# Side-chain requirements of a nanobody directed at a MIP18 family-like domain

An aspartate on a β-strand of the target, a MIP18 family-like domain-containing protein, is the meeting point for two loops of the nanobody examined here. Around it lie neighbouring strands, a proline-rich loop and a helical methionine.

Target sequence: MPTREEVMKALEVVKDPELHINVVDLGLVYDVQIDGGKVFVAMSLTTPACPIGPMITQQAEAVLRSLPGVEDVHVELVWDPPWTPDMMSDRLKKARQMGLL

Starting nanobody: QWQLVESGGGLVQAGGSLRLSCTASGFTFSIALMGWYRQTAGNEREWVAFINTGGRTFYADSVKGRFTISRDNAKNTVYLQMNSLKPEDTAVYYCATWFWGNGPRPSWGQGTPVTVSS

Modelled complex:
């Protein structure tokens, strides 16, 4: 059975195509739900109606299906709440405030 | 069958406080994303707050600093503490959840009305 930590770590390889920052640090992963070998991820994008949204979710699903003990994966794009920069990780927000990004 | 039951709404003077509760059954609450929405007459439901399974909280700008969402997994209950209420907070407040098998949109309770008088 995968752990929430293993799922979040795996999702770090998935990057927003405009910002080139991973979806975890951007705060785009709104929730991870694990039930045995079944993994559900609710995530968003920085731009609503982004035409490559399906490609990003397919990439996330593929990465998660490669994890040991994962039998089924569903990644859902959600638009509520709308994403804001406040959702970024504390590390990323601090780096932006300091001008490092 | 899953169920969400909101309570705690009512009439309050501007500047007052209310605490809303939402009790869940029929699904594993501890692994569910929980949130609150509100709706005024003639408008779409508006996101207010949400709390994920890891306990991270998010708030709409209109309520930041005034509202606090929390969860008690032992009681299968999510709360919305509403302080410094304003007349524009008048709405029907809905508890919402997302979990596997729920479909692509959140599931909703029946709502609890909140009226804030000036």
């Amino acid at each position: 059975m995968p752990t929430r930590e293993e799922v979040m770590k795996a999702l770090e390889v998935v990057k927003d195509p405009e910002l080139h920052i991973n979806v975890v640090d951007l705060g785009l992963v709104y929730d991870v739900q694990i039930d045995g070998g079944k993994v559900f991820v609710a995530m968003s994008l920085t731009t609503p109606a982004c035409p490559i949204g399906p490609m990003i979710t397919q990439q996330a699903e593929a990465v998660l299906r490669s994890l040991p003990g994962v039998e089924d994966v569903h990644v859902e794009l959600v638009w509520d709440p709308p994403w804001t920069p406040d959702m970024m990780s504390d590390r990323l927000k601090k780096a932006r405030q300091m001008g490092l990004l | 069958q899953w169920q969400l039951v909101e309570s705690g709404g009512g009439l309050v003077q501007a500047g007052g406080s209310l605490r809303l509760s939402c009790t869940a059954s029929g699904f594993t609450f501890s692994i569910a994303l929980m949130g609150w929405y509100r709706q005024t007459a003639g408008n779409e439901r508006e996101w207010v707050a949400f709390i994920n399974t890891g306990g991270r909280t998010f708030y709409a700008d209109s309520v930041k600093g005034r509202f606090t969402i929390s969860r008690d997994n032992a009681k299968n209950t999510v709360y919305l503490q509403m302080n410094s209420l304003k007349p524009e907070d008048t709405a029907v407040y809905y508890c919402a959840t997302w979990f596997w098998g729920n479909g692509p949109r959140p599931s909703w309770g029946q709502g609890t009305p909140v009226t804030v008088s000036s």

All structures and changes in binding are computed predictions, and none has been checked by experiment. Residues are numbered sequentially along each chain, not by an antibody scheme.

In the starting design, which is the first baseline, that aspartate, D31, contacts binder L33 in CDR1 and N52 and T53 in CDR2. Binder Y37, W47 and F50 cover the target loop at D80 and P81, while W100 in CDR3 lies across the strands around target F40.

## 1. L33R/W100L

Relative to the baseline, L33R/W100L is predicted to leave complex formation essentially unaffected. R33 still rests against target D31 and reaches A42, but loses the backbone hydrogen bond to D31. L100 keeps only F40 of the broad target patch that tryptophan covers. The nanobody shifts, forming new backbone hydrogen bonds to target Q33 and E76 that may offset those it loses. Neither edit is retained.

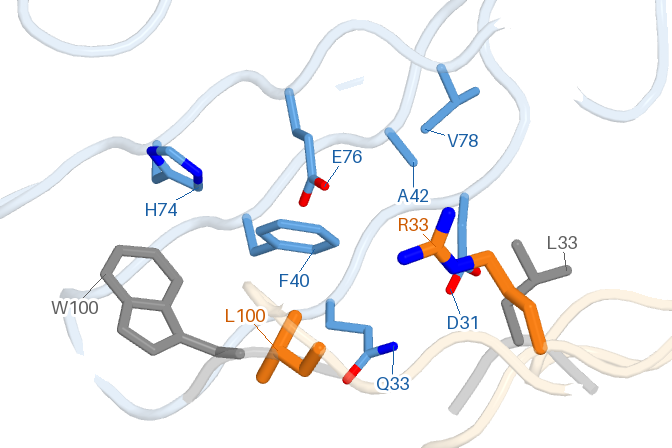
L33R/W100L near target D31, F40 and A42, with old side chains in gray, new ones in orange and target residues in blue. Dashes in these pictures mark polar contacts in a single prediction; the text goes by what most predictions agree on, which may be fewer bonds.

## 2. T53I/F99N

What T53I/F99N produces is weaker predicted binding. Binder T53 hydrogen-bonds to target R4, D31 and the backbone of V32, whereas F99 in CDR3 only grazes target Q33. The mutant cannot be placed reliably. Loss of the threonine hydroxyl is a plausible cause, although the two edits are not separated.

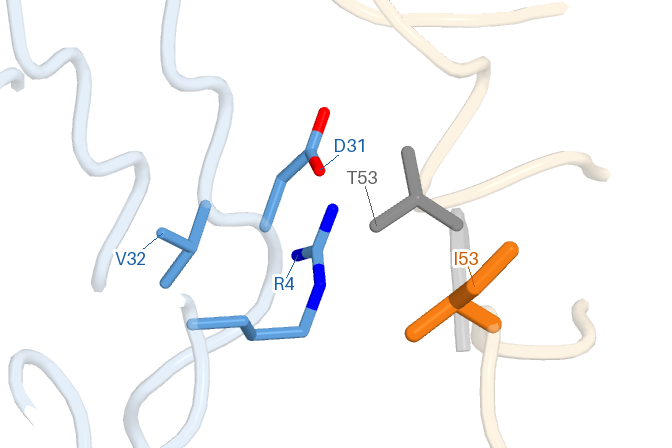
T53I beside target R4, D31 and V32.

## 3. F58R

Against the baseline, the F58R mutant loses on predicted affinity. F58 in CDR2 lies against target M87, and no dependable pose emerges with arginine. A methionine side chain probably suits an aromatic partner better than a flexible, charged one.

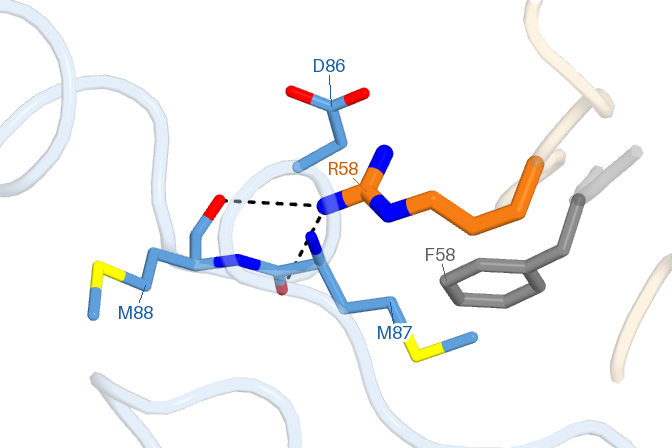
F58R with target D86, M87 and M88.

## 4. I31L/W100D

Relative to the baseline, I31L/W100D is expected to disfavor complex formation. I31 in CDR1 makes only marginal contact, but W100 covers target K38, V39, F40 and D72 to H74. The mutant's placement is uncertain. Aspartate would remove that broad cover and bring a charge to a partly nonpolar patch, which may explain why it fares worse than the earlier leucine, though both come with a second edit.

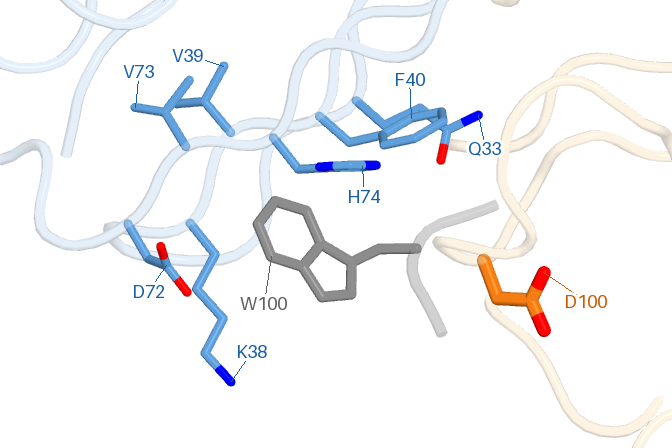
W100D laid onto the earlier design's pose, among target Q33, K38 to F40 and D72 to H74.

## 5. F50H/F58L

The modelled result of F50H/F58L is weaker binding. These CDR2 phenylalanines rest on target P81 and M87, respectively, and their replacements give no trustworthy arrangement. Histidine is more polar and leucine lacks a flat ring, so either could erode the nonpolar contact. The starting design remains the baseline.

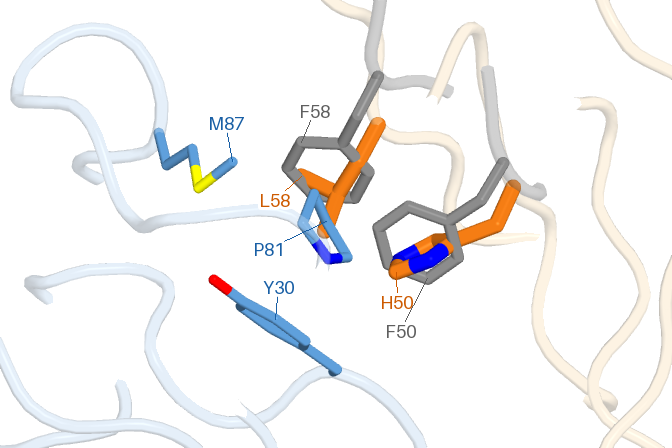
F50H/F58L near target Y30, P81 and M87.

## 6. L33F/W98F

Against the baseline, the L33F/W98F mutant wins on predicted affinity by a wide margin. F33 preserves leucine's packing and backbone hydrogen bond with target D31 and extends to Y30 and P81. In CDR3, position 98 exchanges a backbone hydrogen bond to target Q33 for packing against V78. Binder W47 and F50 also gain contact with target D80, and binder F29 with target D35.

The two rings appear to fit the nonpolar surface more fully, though their separate shares are unknown. Both edits enter the baseline.

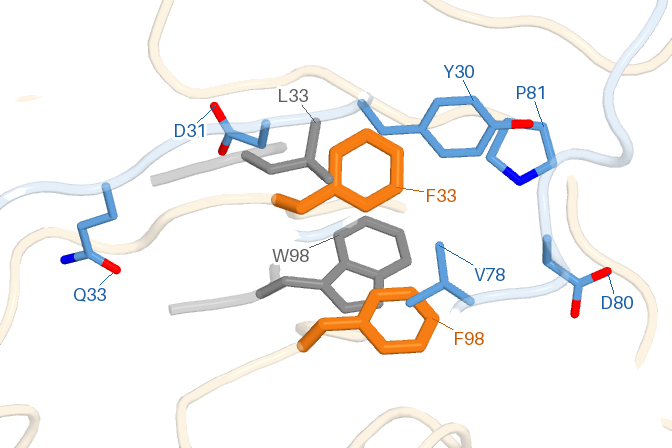
L33F/W98F with target Y30, D31, Q33, V78, D80 and P81.

## 7. F58R/F98W

Relative to the new baseline, F58R/F98W is predicted to disfavor complex formation strongly. Binder F58 now lies against target Y30, P81 and M87, and binder F98 against V78. The mutant alters both contacts and has no reliable pose, so the cost of restoring tryptophan cannot be read separately.

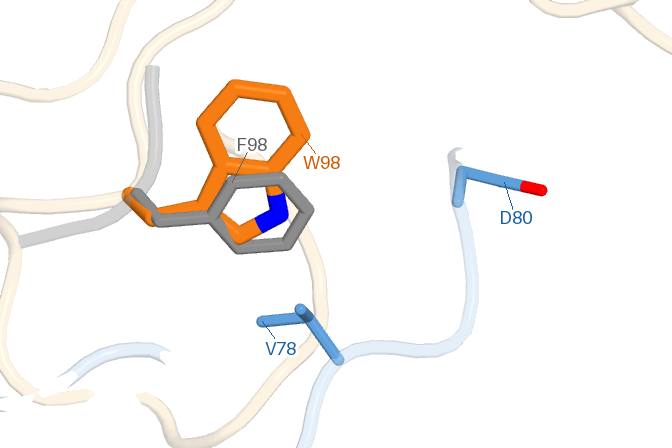
F98W laid onto the earlier design's pose, beside target V78 and D80.

## 8. F58R/P104G

What F58R/P104G produces is much weaker computed binding. Besides removing the ring at 58, it replaces a CDR3 proline that only brushes target E76, L77 and W79. No convincing complex is obtained. The third mutant makes arginine a suspect, but this pair does not reveal what glycine does alone.

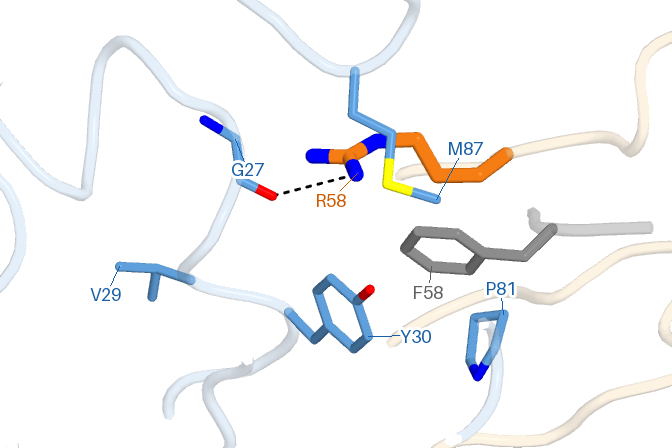
F58R among target G27, V29, Y30, P81 and M87.

## 9. F58R

Against the baseline, F58R alone loses heavily on predicted affinity. The ring's contacts with target Y30, P81 and M87 give way to an undefined pose. This edit is therefore sufficient for a large loss like those of the two preceding mutants, whatever their second edits contribute.

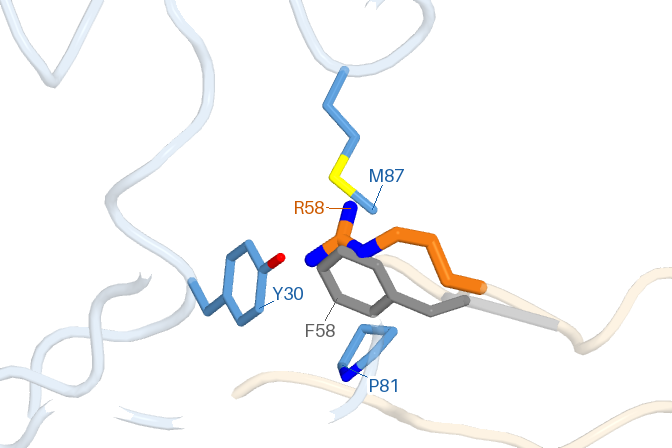
F58R laid onto the earlier design's pose, facing target Y30, P81 and M87.

## 10. T28K/S30N

Relative to the baseline, T28K/S30N is predicted to favor complex formation. In CDR1, T28 scarcely reaches target D35, whereas the longer, positive K28 lies against it and forms a salt bridge. N30 has no stable contact, giving up the backbone hydrogen bond that S30 makes to target Q33. Binder F98 gains such a bond to Q33, and binder F29 leaves D35.

The charge pair is the likeliest explanation, although it is not tested alone. Both edits are carried forward.

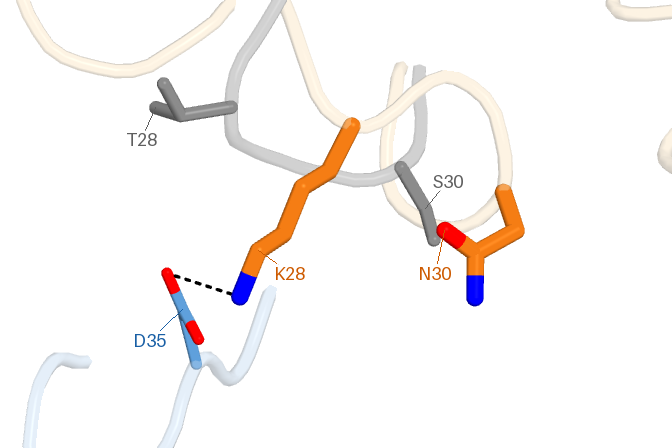
T28K/S30N near target D35, with the old binder laid onto the new pose.

## 11. N52K/R56Y

The expected effect of N52K/R56Y is far weaker binding. In CDR2, N52 hydrogen-bonds to the backbone of target Y30 and rests on D31, while lysine bonds instead to the backbones of G27 and V29. Position 56 moves from glancing contact with target G27 and M87 to equally slight contact with D90. The nanobody shifts and its K28 loses the salt bridge, suggesting that these larger side chains are accommodated at the expense of distant contacts.

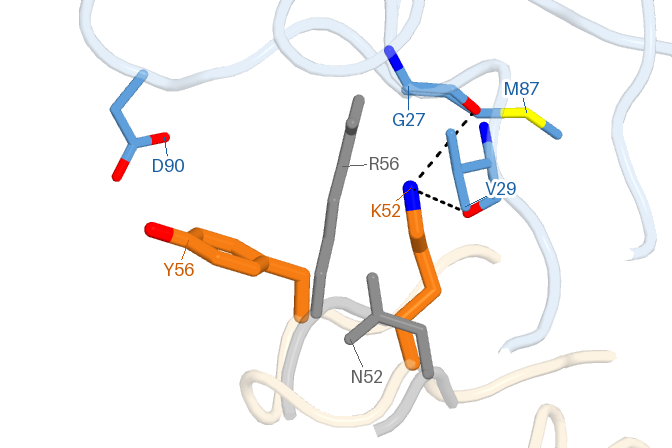
N52K/R56Y with target G27, V29, M87 and D90, the old binder laid onto the new pose.

## 12. F58R

Against the baseline that now includes K28, the F58R mutant loses greatly on computed affinity. Phenylalanine again sits against target Y30, P81 and M87, and arginine again leaves the complex unresolved. The added salt bridge apparently cannot compensate for this ring.

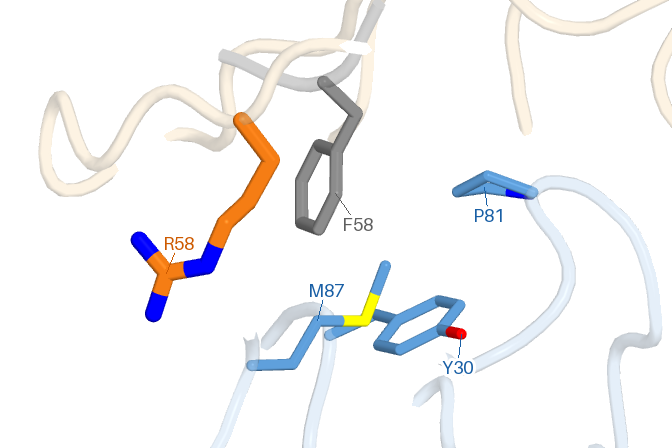
F58R beside target Y30, P81 and M87.

## 13. F99Y

Relative to the baseline, F99Y is modelled as disfavoring complex formation. F99 skims target Q33 and F40, and tyrosine skims Q33 and D35, with no hydrogen bond to the target for its hydroxyl. The adjacent binder W100 gains a backbone hydrogen bond to target Q33 but withdraws from D72 and V73. These small changes do not clearly explain the loss.

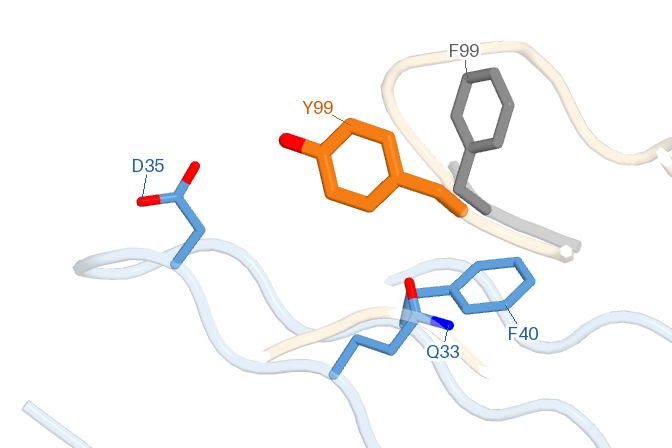
F99Y near target Q33, D35 and F40.

## 14. G103Y/P104S

What G103Y/P104S produces is much weaker predicted binding. Where G103 in CDR3 hardly meets target E76, tyrosine spreads over F40, A42, E76 and V78. Position 104 stops packing against E76, and both new residues form backbone hydrogen bonds to it. Elsewhere, binder F33 loses target Y30, and framework Y37 loses its hydrogen bond and packing with target D80. The added bulk may lever the nanobody away from more valuable contacts.

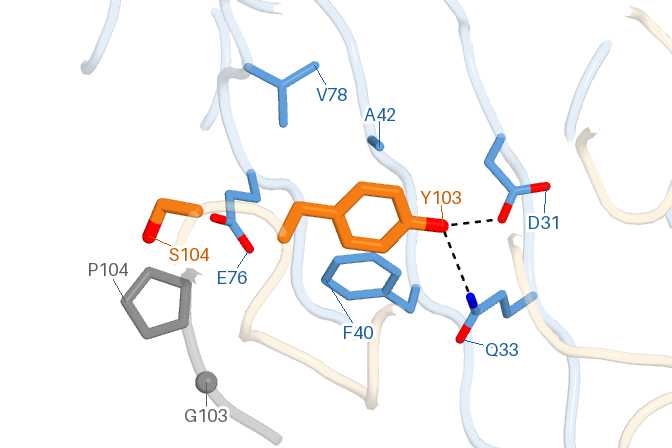
G103Y/P104S with target F40, A42, E76 and V78, the old binder laid onto the new pose.

## 15. P104G

Against the baseline, the P104G mutant wins on predicted affinity. Proline at this stage packs against target E76, whereas glycine only brushes E76, L77 and V78. Binder F98 loses its backbone hydrogen bond to target Q33, and binder W100 its contact with D72 and V73. The contacts do not account for the gain, although glycine may let CDR3 adopt a less strained conformation. The edit joins the baseline.

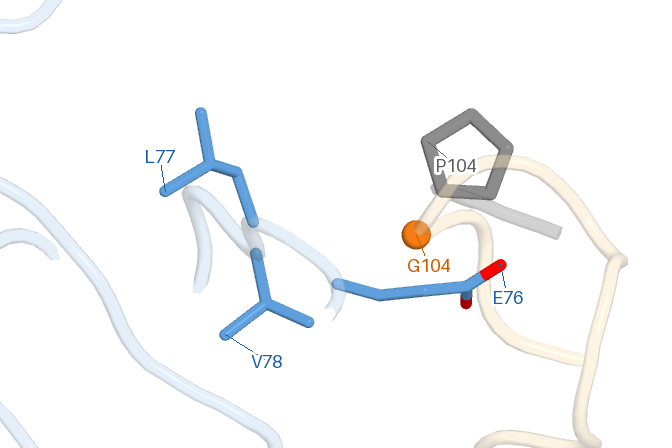
P104G beside target E76, L77 and V78.

## 16. R56I

Relative to the baseline, R56I is predicted to disfavor complex formation sharply. Binder R56 only lightly touches target G27, V29 and M87, yet the isoleucine mutant cannot be positioned with confidence. Such sparse contacts leave the size of the loss unexplained, though a long, polar side chain may suit this edge of the site. The edit is not retained.

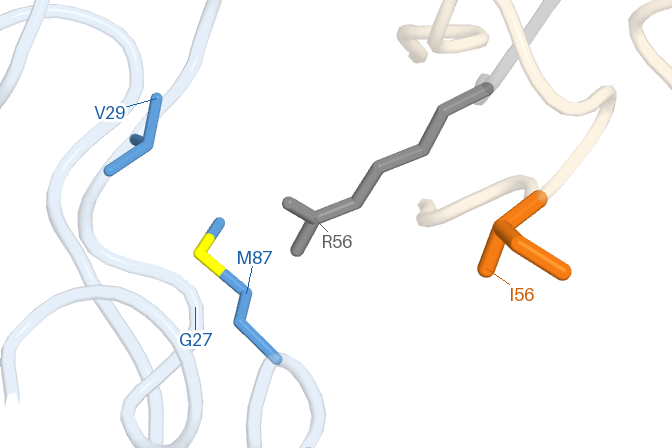
R56I near target G27, V29 and M87.

## The resulting design and the preferences of the site

The best design of the series carries T28K/S30N/L33F/W98F/P104G. Its predicted binding is far better than that of the start, and its interface is modelled with moderate confidence.

Final nanobody: QWQLVESGGGLVQAGGSLRLSCTASGFKFNIAFMGWYRQTAGNEREWVAFINTGGRTFYADSVKGRFTISRDNAKNTVYLQMNSLKPEDTAVYYCATFFWGNGGRPSWGQGTPVTVSS

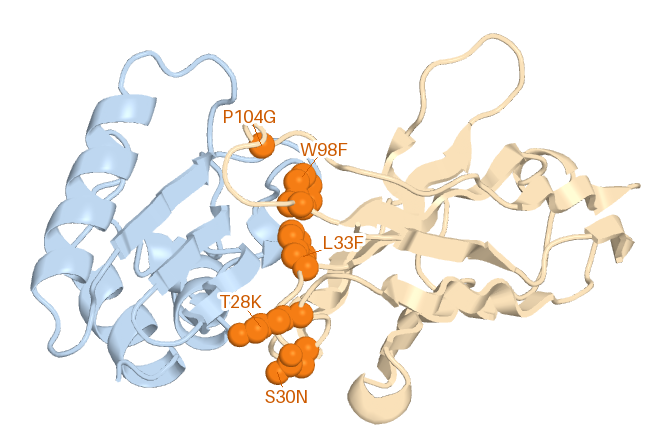
The whole final complex, with the target in pale blue, the binder in pale orange and side chains that differ from the start as orange spheres.

The predictions favor an aromatic binder surface over target Y30, V78, D80, P81 and M87. Binder F58 has the most direct support, since arginine there lowers predicted affinity in every background tried. F33 and F98 are favored as a pair, and Y37, W47 and F50 complete this surface. Binder W100 covers the patch around target F40, although a mutant with leucine there ties with the start.

Around these rings, the models favor short hydrogen-bonding side chains, N52 and T53, at target D31, and a lysine at binder position 28, introduced with N30, opposite target D35. They also prefer arginine at 56, phenylalanine at 99 and glycine at 104 of the binder, despite the slight contacts these make.

On the binder, the predictions argue against arginine at 58, isoleucine at 56 and tyrosine at 99. With the lesser certainty of paired edits, they also discourage aspartate at 100, loss of the hydroxyl at 53, and added bulk at 52 or 103, where new local contacts come with losses elsewhere in the interface.